# Side-chain replacements in a nanobody designed against PqqD

The target was coenzyme PQQ synthesis protein D (PqqD) from Bacteroidota.

Target sequence: MKLTQGTLDKLSDILGQSDYIVRYERGNFQSGWCLLESKKVVVLNKYLDLEGKINTLLDLIPQVSIDIDKLTHESQLLYDDIIKKANLIDPA

Starting nanobody, numbered sequentially along the chain: QVQLQESGGGLVQAGGSLRLSCAVSGITVDDNPMYWYRQAPGKQRELVAIIFSDGDTLYADSAKGRFTISRDNTKNTVYLQMDNLKPEDTAVYYCNAKYGSGEYWGQGTQVTVSS

The two are predicted to dock like this:
Amino acid sequence: MKLTQGTLDKLSDILGQSDYIVRYERGNFQSGWCLLESKKVVVLNKYLDLEGKINTLLDLIPQVSIDIDKLTHESQLLYDDIIKKANLIDPA
Amino acid sequence: QVQLQESGGGLVQAGGSLRLSCAVSGITVDDNPMYWYRQAPGKQRELVAIIFSDGDTLYADSAKGRFTISRDNTKNTVYLQMDNLKPEDTAVYYCNAKYGSGEYWGQGTQVTVSS
């Protein structure tokens, strides 16, 4: 996978298509997600470099609820690849 | 060492107001996201408000329009202004922050809203 802004944007689109609010925040904390009743929020550390941000989203996406029916075709292909690779490393 | 201490809780009648404070040390309240949670008896702890480092805010639907999260950077303090309080707002309120690999909580402050 290419470590480009375009790749980061495509990963962010997967979350956005499931109505996640994605925030980049200053501070010294591990990136994560939270629920605010019905709102789904991802909080990313702004100080990660591009590779760090991409790797964080690659780790996070398999852990959260994604509405596959709302994904564009491009997003669904990327999501399937992410899940397939996650299963090869840590099959459930 | 990160420390959080809540204050300002108490007994109030429905329709009333309270302002909660969270005194913070070890981190800077405008350089990290800051969170308010609450936990009612017999229920799971739930997030009610976030203030982001740029000052933008998010609220649970049950709190929106009635609660206001804010901060005073000179006092390194986060506030939760609670207006038009309802009995279902009765809970222990906690402020929360993340730093490094850790997550930090205050001791909580009890808010009791009588009908």
């Amino acid at each position: 996978m290419k470590l480009t802004q375009g790749t980061l944007d495509k990963l962010s689109d997967i979350l956005g298509q499931s109505d996640y609010i994605v925030r980049y925040e200053r501070g010294n904390f591990q990136s994560g997600w939270c629920l605010l009743e019905s709102k789904k929020v991802v909080v990313l550390n702004k100080y990660l470099d591009l590779e760090g941000k991409i790797n964080t989203l690659l780790d996070l996406i398999p852990q959260v609820s994604i509405d596959i029916d709302k994904l564009t075709h491009e997003s669904q292909l990327l999501y399937d690849d992410i899940i397939k690779k996650a299963n090869l490393i840590d099959p459930a | 060492q990160v420390q959080l201490q809540e204050s300002g809780g108490g007994l109030v009648q429905a329709g009333g107001s309270l302002r909660l404070s969270c005194a913070v040390s070890g981190i800077t309240v405008d350089d990290n996201p800051m969170y308010w949670y609450r936990q009612a008896p017999g229920k799971q702890r739930e997030l009610v408000a976030i203030i982001f480092s740029d000052g933008d805010t998010l609220y649970a639907d049950s709190a929106k329009g009635r609660f206001t999260i804010s901060r005073d950077n000179t006092k390194n303090t986060v506030y939760l202004q609670m207006d038009n309080l309802k009995p279902e707002d009765t809970a222990v309120y906690y402020c929360n922050a993340k730093y490094g690999s850790g997550e930090y909580w205050g001791q909580g402050t009890q808010v009791t809203v009588s009908s």

All structures and effects on binding were computed from models of the complex, not measured.

## Round 1

The binder received Y to L at position 59 in CDR2 and K to D at position 98 in CDR3. It came out far behind the starting design in the prediction, with no reliable placement on the target. Y59 had hydrogen-bonded to target K39 through its backbone, while K98 only grazed target N28 and F29. These contacts did not explain so large a loss.

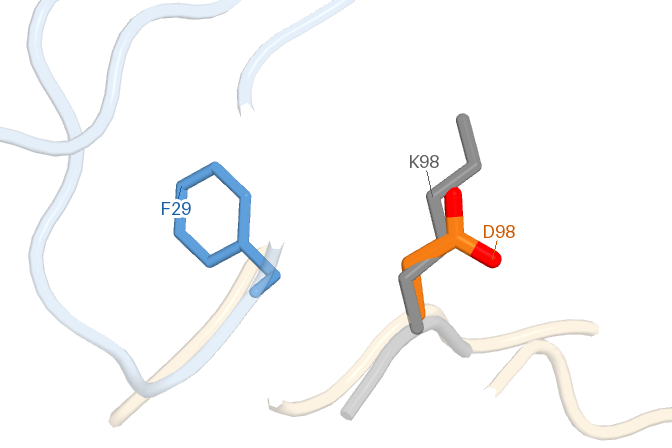
K to D at position 98 near target F29, overlaid on the parent pose, with the old side chain gray, the new one orange and the target blue. Dashes in these pictures mark polar contacts in a single prediction; a bond that most other predictions lack is treated as absent in the text.

## Round 2

L to I at position 58 in CDR2 was combined with K to L at position 98 and S to F at position 101 in CDR3. The modelled interaction got weaker. I58 kept leucine's contact with target I21 and added target L36, which binder I50 also reached. L98 stayed marginal, and F101 lay against target Q30. The added contacts left the decline unexplained.

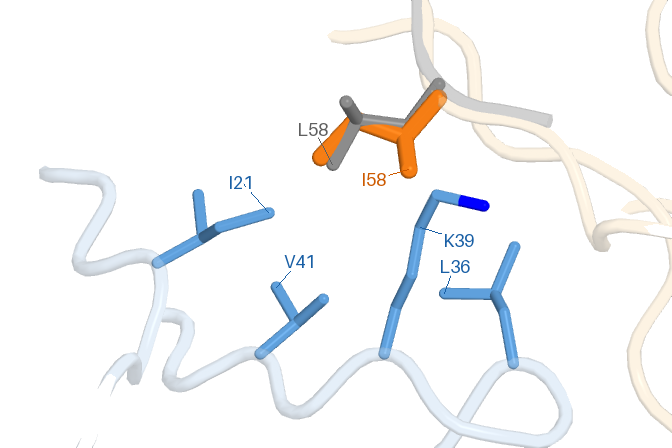
L to I at position 58 among target I21, L36, K39 and V41.

## Round 3

The replacements were Y to K at position 35 in CDR1, with S to K at position 53 and D to N at position 56 in CDR2. The calculation strongly disfavored them and gave no dependable complex. Y35 had lightly touched target C34 and V43, S53 had hydrogen-bonded to target E25 and R26, and D56 had formed a salt bridge with target R23. Adding positive charge and removing an acid beside these arginines was plausibly costly.

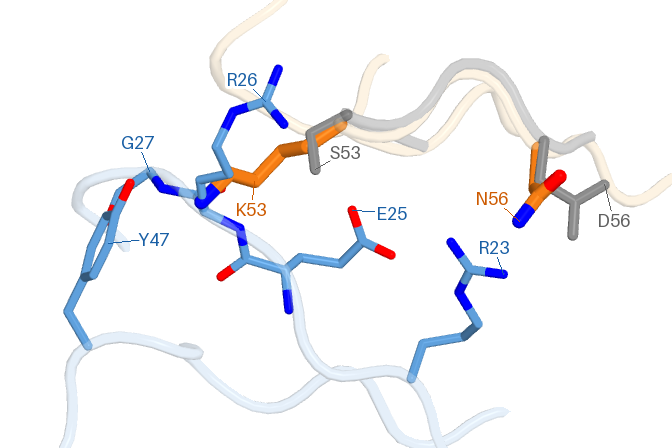
S to K at position 53 and D to N at position 56, overlaid on the parent pose near target R23, E25 and R26.

## Round 4

With P to L at position 33, L to I at position 58 and E to K at position 103, the nanobody was predicted to bind far worse, and its placement was uncertain. P33 in CDR1 had rested against target E25 and F29, and L58 against target I21, whereas E103 in CDR3 had no lasting contact. Losing the compact, rigid proline may have disturbed CDR1.

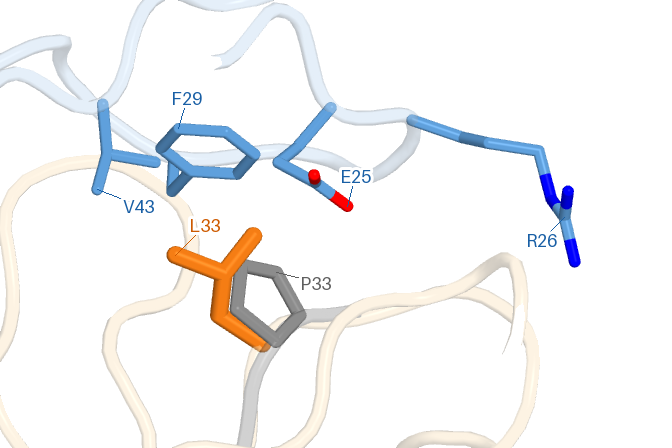
P to L at position 33, overlaid on the parent pose near target E25, R26, F29 and V43.

## Round 5

This round joined N to T at position 32 in CDR1, S to K at position 53 and L to M at position 58. The set was expected to reduce affinity greatly, and no trustworthy arrangement emerged. N32 had only skirted the target loop from R26 to F29, and L58 had met target I21. As in round 3, a lysine beside target R26 was a possible cause.

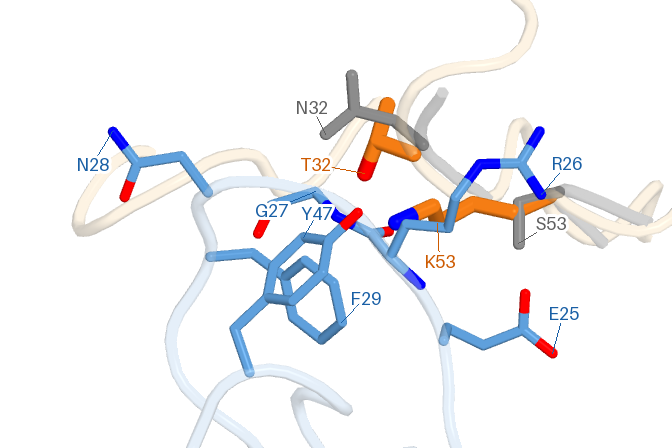
S to K at position 53 and N to T at position 32, overlaid on the parent pose along target E25 to F29.

## Round 6

CDR1 received N to M at position 32 and P to K at position 33. The modelled interaction became much weaker and its geometry unreliable. Although P33 had touched the acidic target E25, a lysine there brought no evident benefit. The shape of the loop may have mattered more than a potential charge pair.

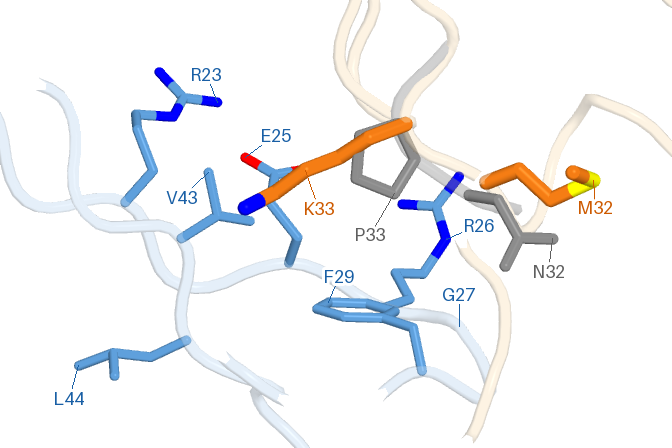
P to K at position 33 and N to M at position 32, overlaid on the parent pose near target E25, R26 and F29.

## Round 7

P to L at position 33 and L to D at position 58 put the variant far behind in the prediction. L33 retained the contacts with target E25 and F29 and reached V43, but binder D31 no longer lay against target R26. D58 left target I21 for L36 and K39, forming a salt bridge with that lysine as binder D61 lost its own. The new bridge thus seemed merely to replace an old one, while bringing a charge against a nonpolar surface.

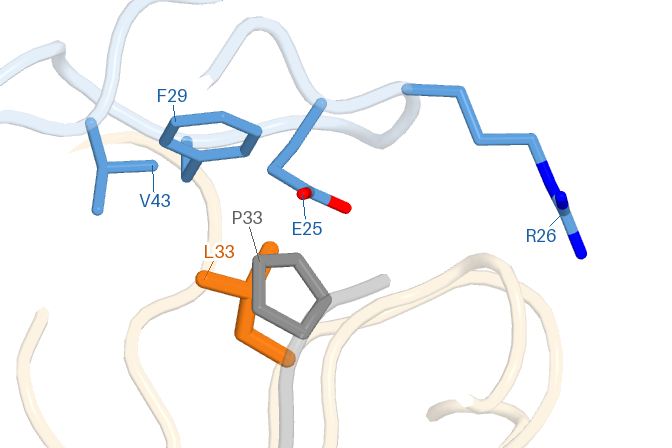
P to L at position 33 beside target E25, R26, F29 and V43.

## Round 8

Y to L at position 35 was paired with L to F at position 58. The pair was heavily disfavored by the calculation, which could not place the binder with confidence. A rigid ring may have fitted poorly where L58 had met target I21. Alternatively, Y35 may have supported the binding surface despite its faint contact with the target.

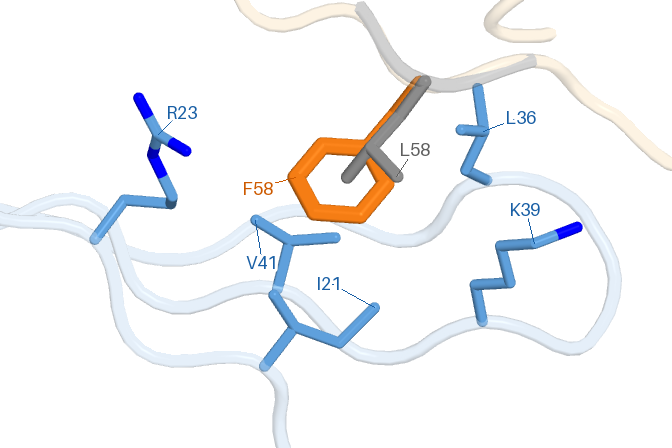
L to F at position 58, overlaid on the parent pose near target I21, L36, K39 and V41.

## Round 9

CDR2 received S to G at position 53 and L to I at position 58. The variant was predicted to bind better and became the parent sequence. G53 kept a backbone hydrogen bond to target R26 but gave up serine's bonds to target E25. The branched I58 contacted target I21, L36 and V41, and binder L47, I50 and D56 settled against target L35, L36 and R23, respectively. A closer fit to the target's strands probably outweighed the lost bonds, although neither replacement was tested alone.

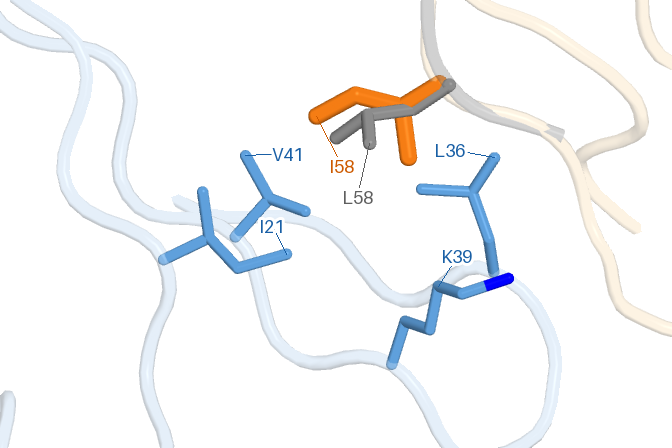
L to I at position 58 with target I21, L36, K39 and V41.

## Round 10

D to E at position 30 in CDR1 and G to P at position 100 in CDR3 made the modelled interaction much weaker. Target R26 lost its hydrogen bonds to the binder backbone at positions 30 and 53, and its salt bridge with binder D31. P100 touched target N28 and F29 but lacked glycine's backbone bonds to target N28 and Q30. Proline has no amide hydrogen and restricts the chain, which may have prevented that pairing.

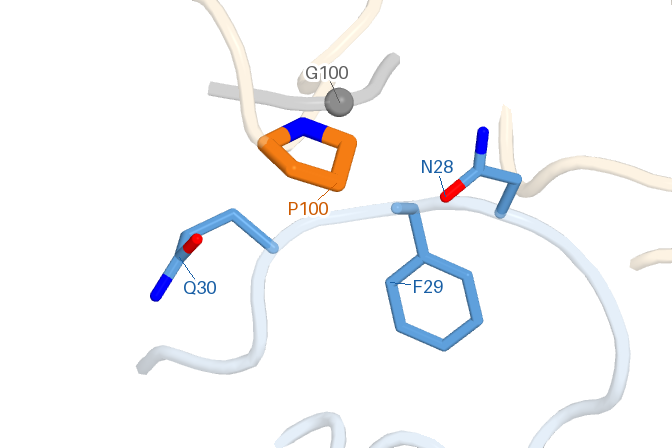
G to P at position 100 beside target N28, F29 and Q30.

## Round 11

N to T at position 32 was combined with F to W at position 52 in CDR2. They were expected to enhance affinity, and both entered the parent sequence. W52 preserved phenylalanine's contacts with target R23 and E25 and extended to V41 and V43. Binder G53 gained a backbone bond to target E25, while I58 shifted from target I21 to K39. T32 lost the hydrogen bond that N32 had made to the backbone of target N28 in the preceding parent. The larger indole ring covering the valines was the likeliest benefit, though it was not isolated.

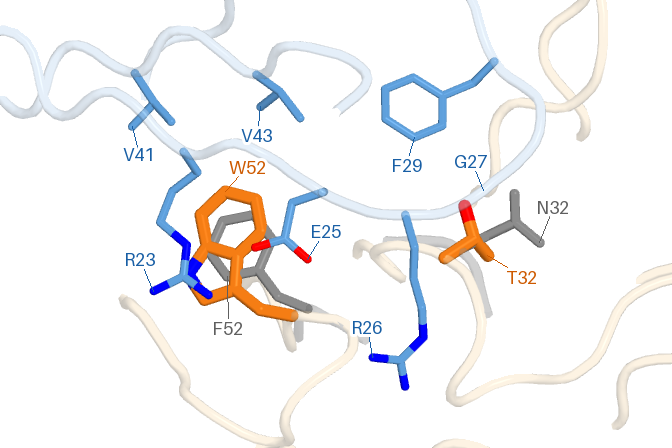
F to W at position 52 and N to T at position 32 near target R23, E25, F29, V41 and V43.

## Round 12

A variant with I to S at position 50 in CDR2 and Y to R at position 99 in CDR3 was predicted to bind far worse and had no well-defined binding position. I50 had leaned on target L36, and Y99 on target N28. A small polar serine was probably a poor partner for the leucine, but the arginine could also have contributed.

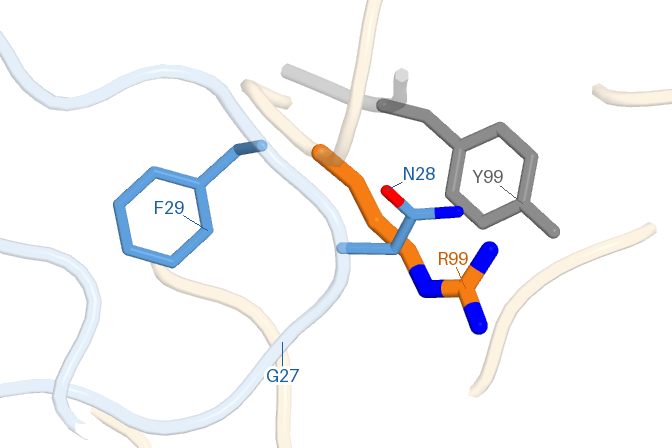
Y to R at position 99, overlaid on the parent pose near target G27, N28 and F29.

## Round 13

The replacements were D to S at position 31, Y to R at position 35 and Y to G at position 59. The design fell far behind in the prediction, without a credible complex. In CDR1, D31 had made a salt bridge with target R26 and a backbone bond with target G27, and serine could not supply the charge. R35 also brought a charge near target C34 and V43, while G59 may have loosened the backbone that bonded to target K39.

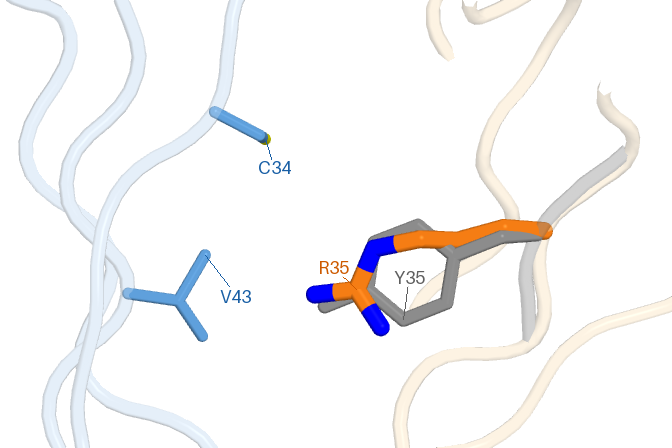
Y to R at position 35, overlaid on the parent pose near target C34 and V43.

## Round 14

I to L at position 50 and Y to L at position 59 were strongly disfavored by the calculation. Where I50 had sat against target L36, L50 only brushed it and C34. L59 retained the backbone bond to target K39, but binder G53 lost its bond to target R26, and binder D54 approached the like-charged target E25. These changes suggested a shift in CDR2, even though both new residues were hydrophobic.

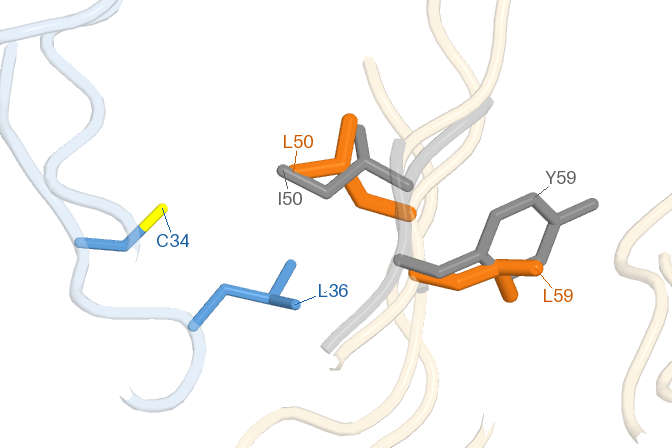
Y to L at position 59 and I to L at position 50 with target C34 and L36.

## Round 15

P to T at position 33 came with G to P at position 100. A large reduction in affinity was predicted, and the binder's orientation was uncertain. P33 had contacted target E25 and F29, and G100 had paired with the backbone of target N28 and Q30. Removing one proline and adding another may have reshaped both loops facing this stretch.

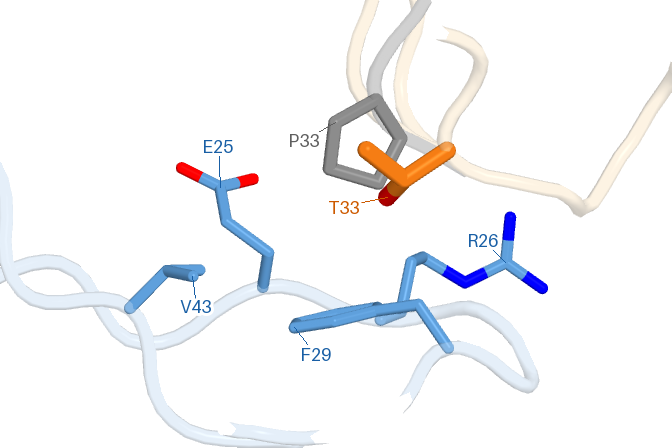
P to T at position 33 near target E25, R26, F29 and V43.

## Round 16

After D to H at position 31 and I to S at position 50, the modelled interaction was far weaker, with no reliable geometry. Histidine, usually neutral, was unlikely to replace the salt bridge with target R26, and serine offered little surface to target L36. Either loss could have been responsible.

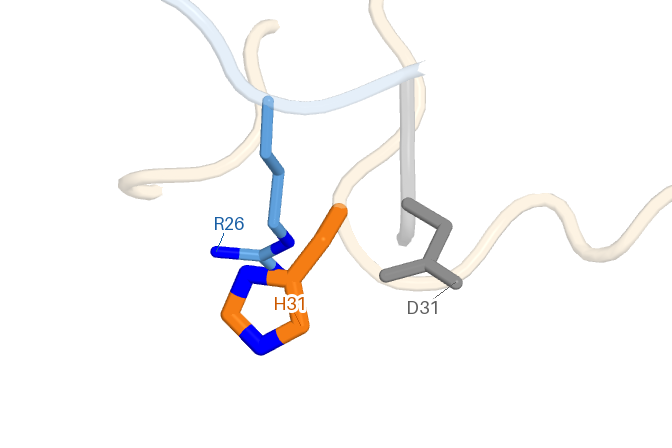
D to H at position 31, overlaid on the parent pose beside target R26.

## Round 17

This round combined D to S at position 56, Y to G at position 99 and G to N at position 100. The variant came out ahead in the prediction and became the parent sequence. G99 exchanged tyrosine's contact with target N28 for a backbone pairing with target Q30. In place of glycine's backbone pairing, N100 hydrogen-bonded to target N28 and the backbone of Q30, and lay against N28 and F29.

Binder K98 now met target F29 as P33 withdrew from it. S56 gave up the salt bridge with target R23, although binder D54 kept its own, and G53 lost its bond to target R26. The rearranged CDR3 plausibly outweighed these losses, but the individual contributions could not be separated.

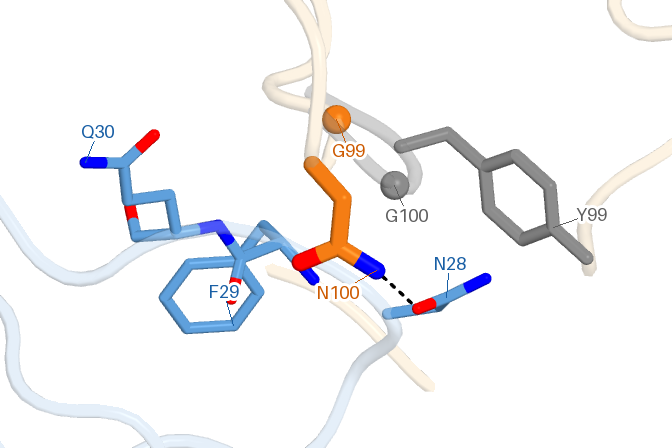
G to N at position 100 and Y to G at position 99 beside target N28, F29 and Q30.

## Round 18

With P to I at position 33 and G to Y at position 99, the nanobody was predicted to bind much worse. I33 touched target F29 instead of E25, and Y99 returned to target N28 without the backbone bond to Q30. Binder D30 and D31 lost their polar links to target R26 and G27. Since tyrosine had been tolerated in earlier parents, disruption of CDR1 seemed the likelier cause, although tyrosine may have fitted less well beside N100.

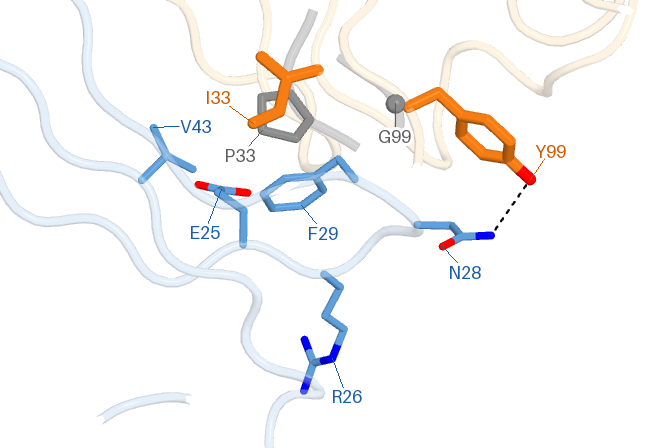
P to I at position 33 and G to Y at position 99 near target E25, R26, N28 and F29.

## The resulting design and the target's preferences

The best design was that of round 17, which was predicted to bind far better than the start. It carried G53 and I58 from round 9, T32 and W52 from round 11, and S56, G99 and N100 from round 17.

Final sequence: QVQLQESGGGLVQAGGSLRLSCAVSGITVDDTPMYWYRQAPGKQRELVAIIWGDGSTIYADSAKGRFTISRDNTKNTVYLQMDNLKPEDTAVYYCNAKGNSGEYWGQGTQVTVSS

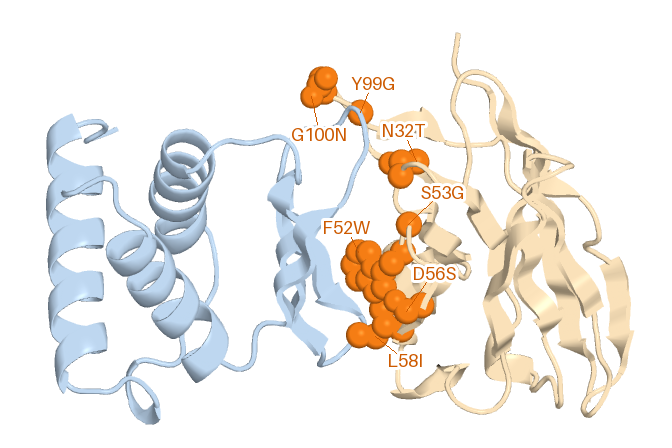
The whole final complex, with the target pale blue, the binder pale orange and side chains that differ from the start as orange spheres.

The predictions favored a binder that covered the target's strands with well-fitted hydrophobic side chains: a large aromatic at position 52 across target R23, E25, V41 and V43, isoleucine at 58 against target L36 and K39, and framework L47 against target C34 and L36. Acids at binder positions 31 and 54 paired with target R26 and R23, respectively, while binder residues 59 to 62 supplied polar links to target E37 and K39. Along the target loop from N28 to Q30, the favored combination was a flexible glycine at binder position 99 and a hydrogen-bonding asparagine at 100.

The calculation also favored keeping binder P33, Y35 and I50, and a small residue at 53. It disfavored variants with lysine at 53, proline at 100, aspartate or phenylalanine at 58, or no acid at 31. Because replacements always came in groups, each of these preferences remained an inference from predicted outcomes.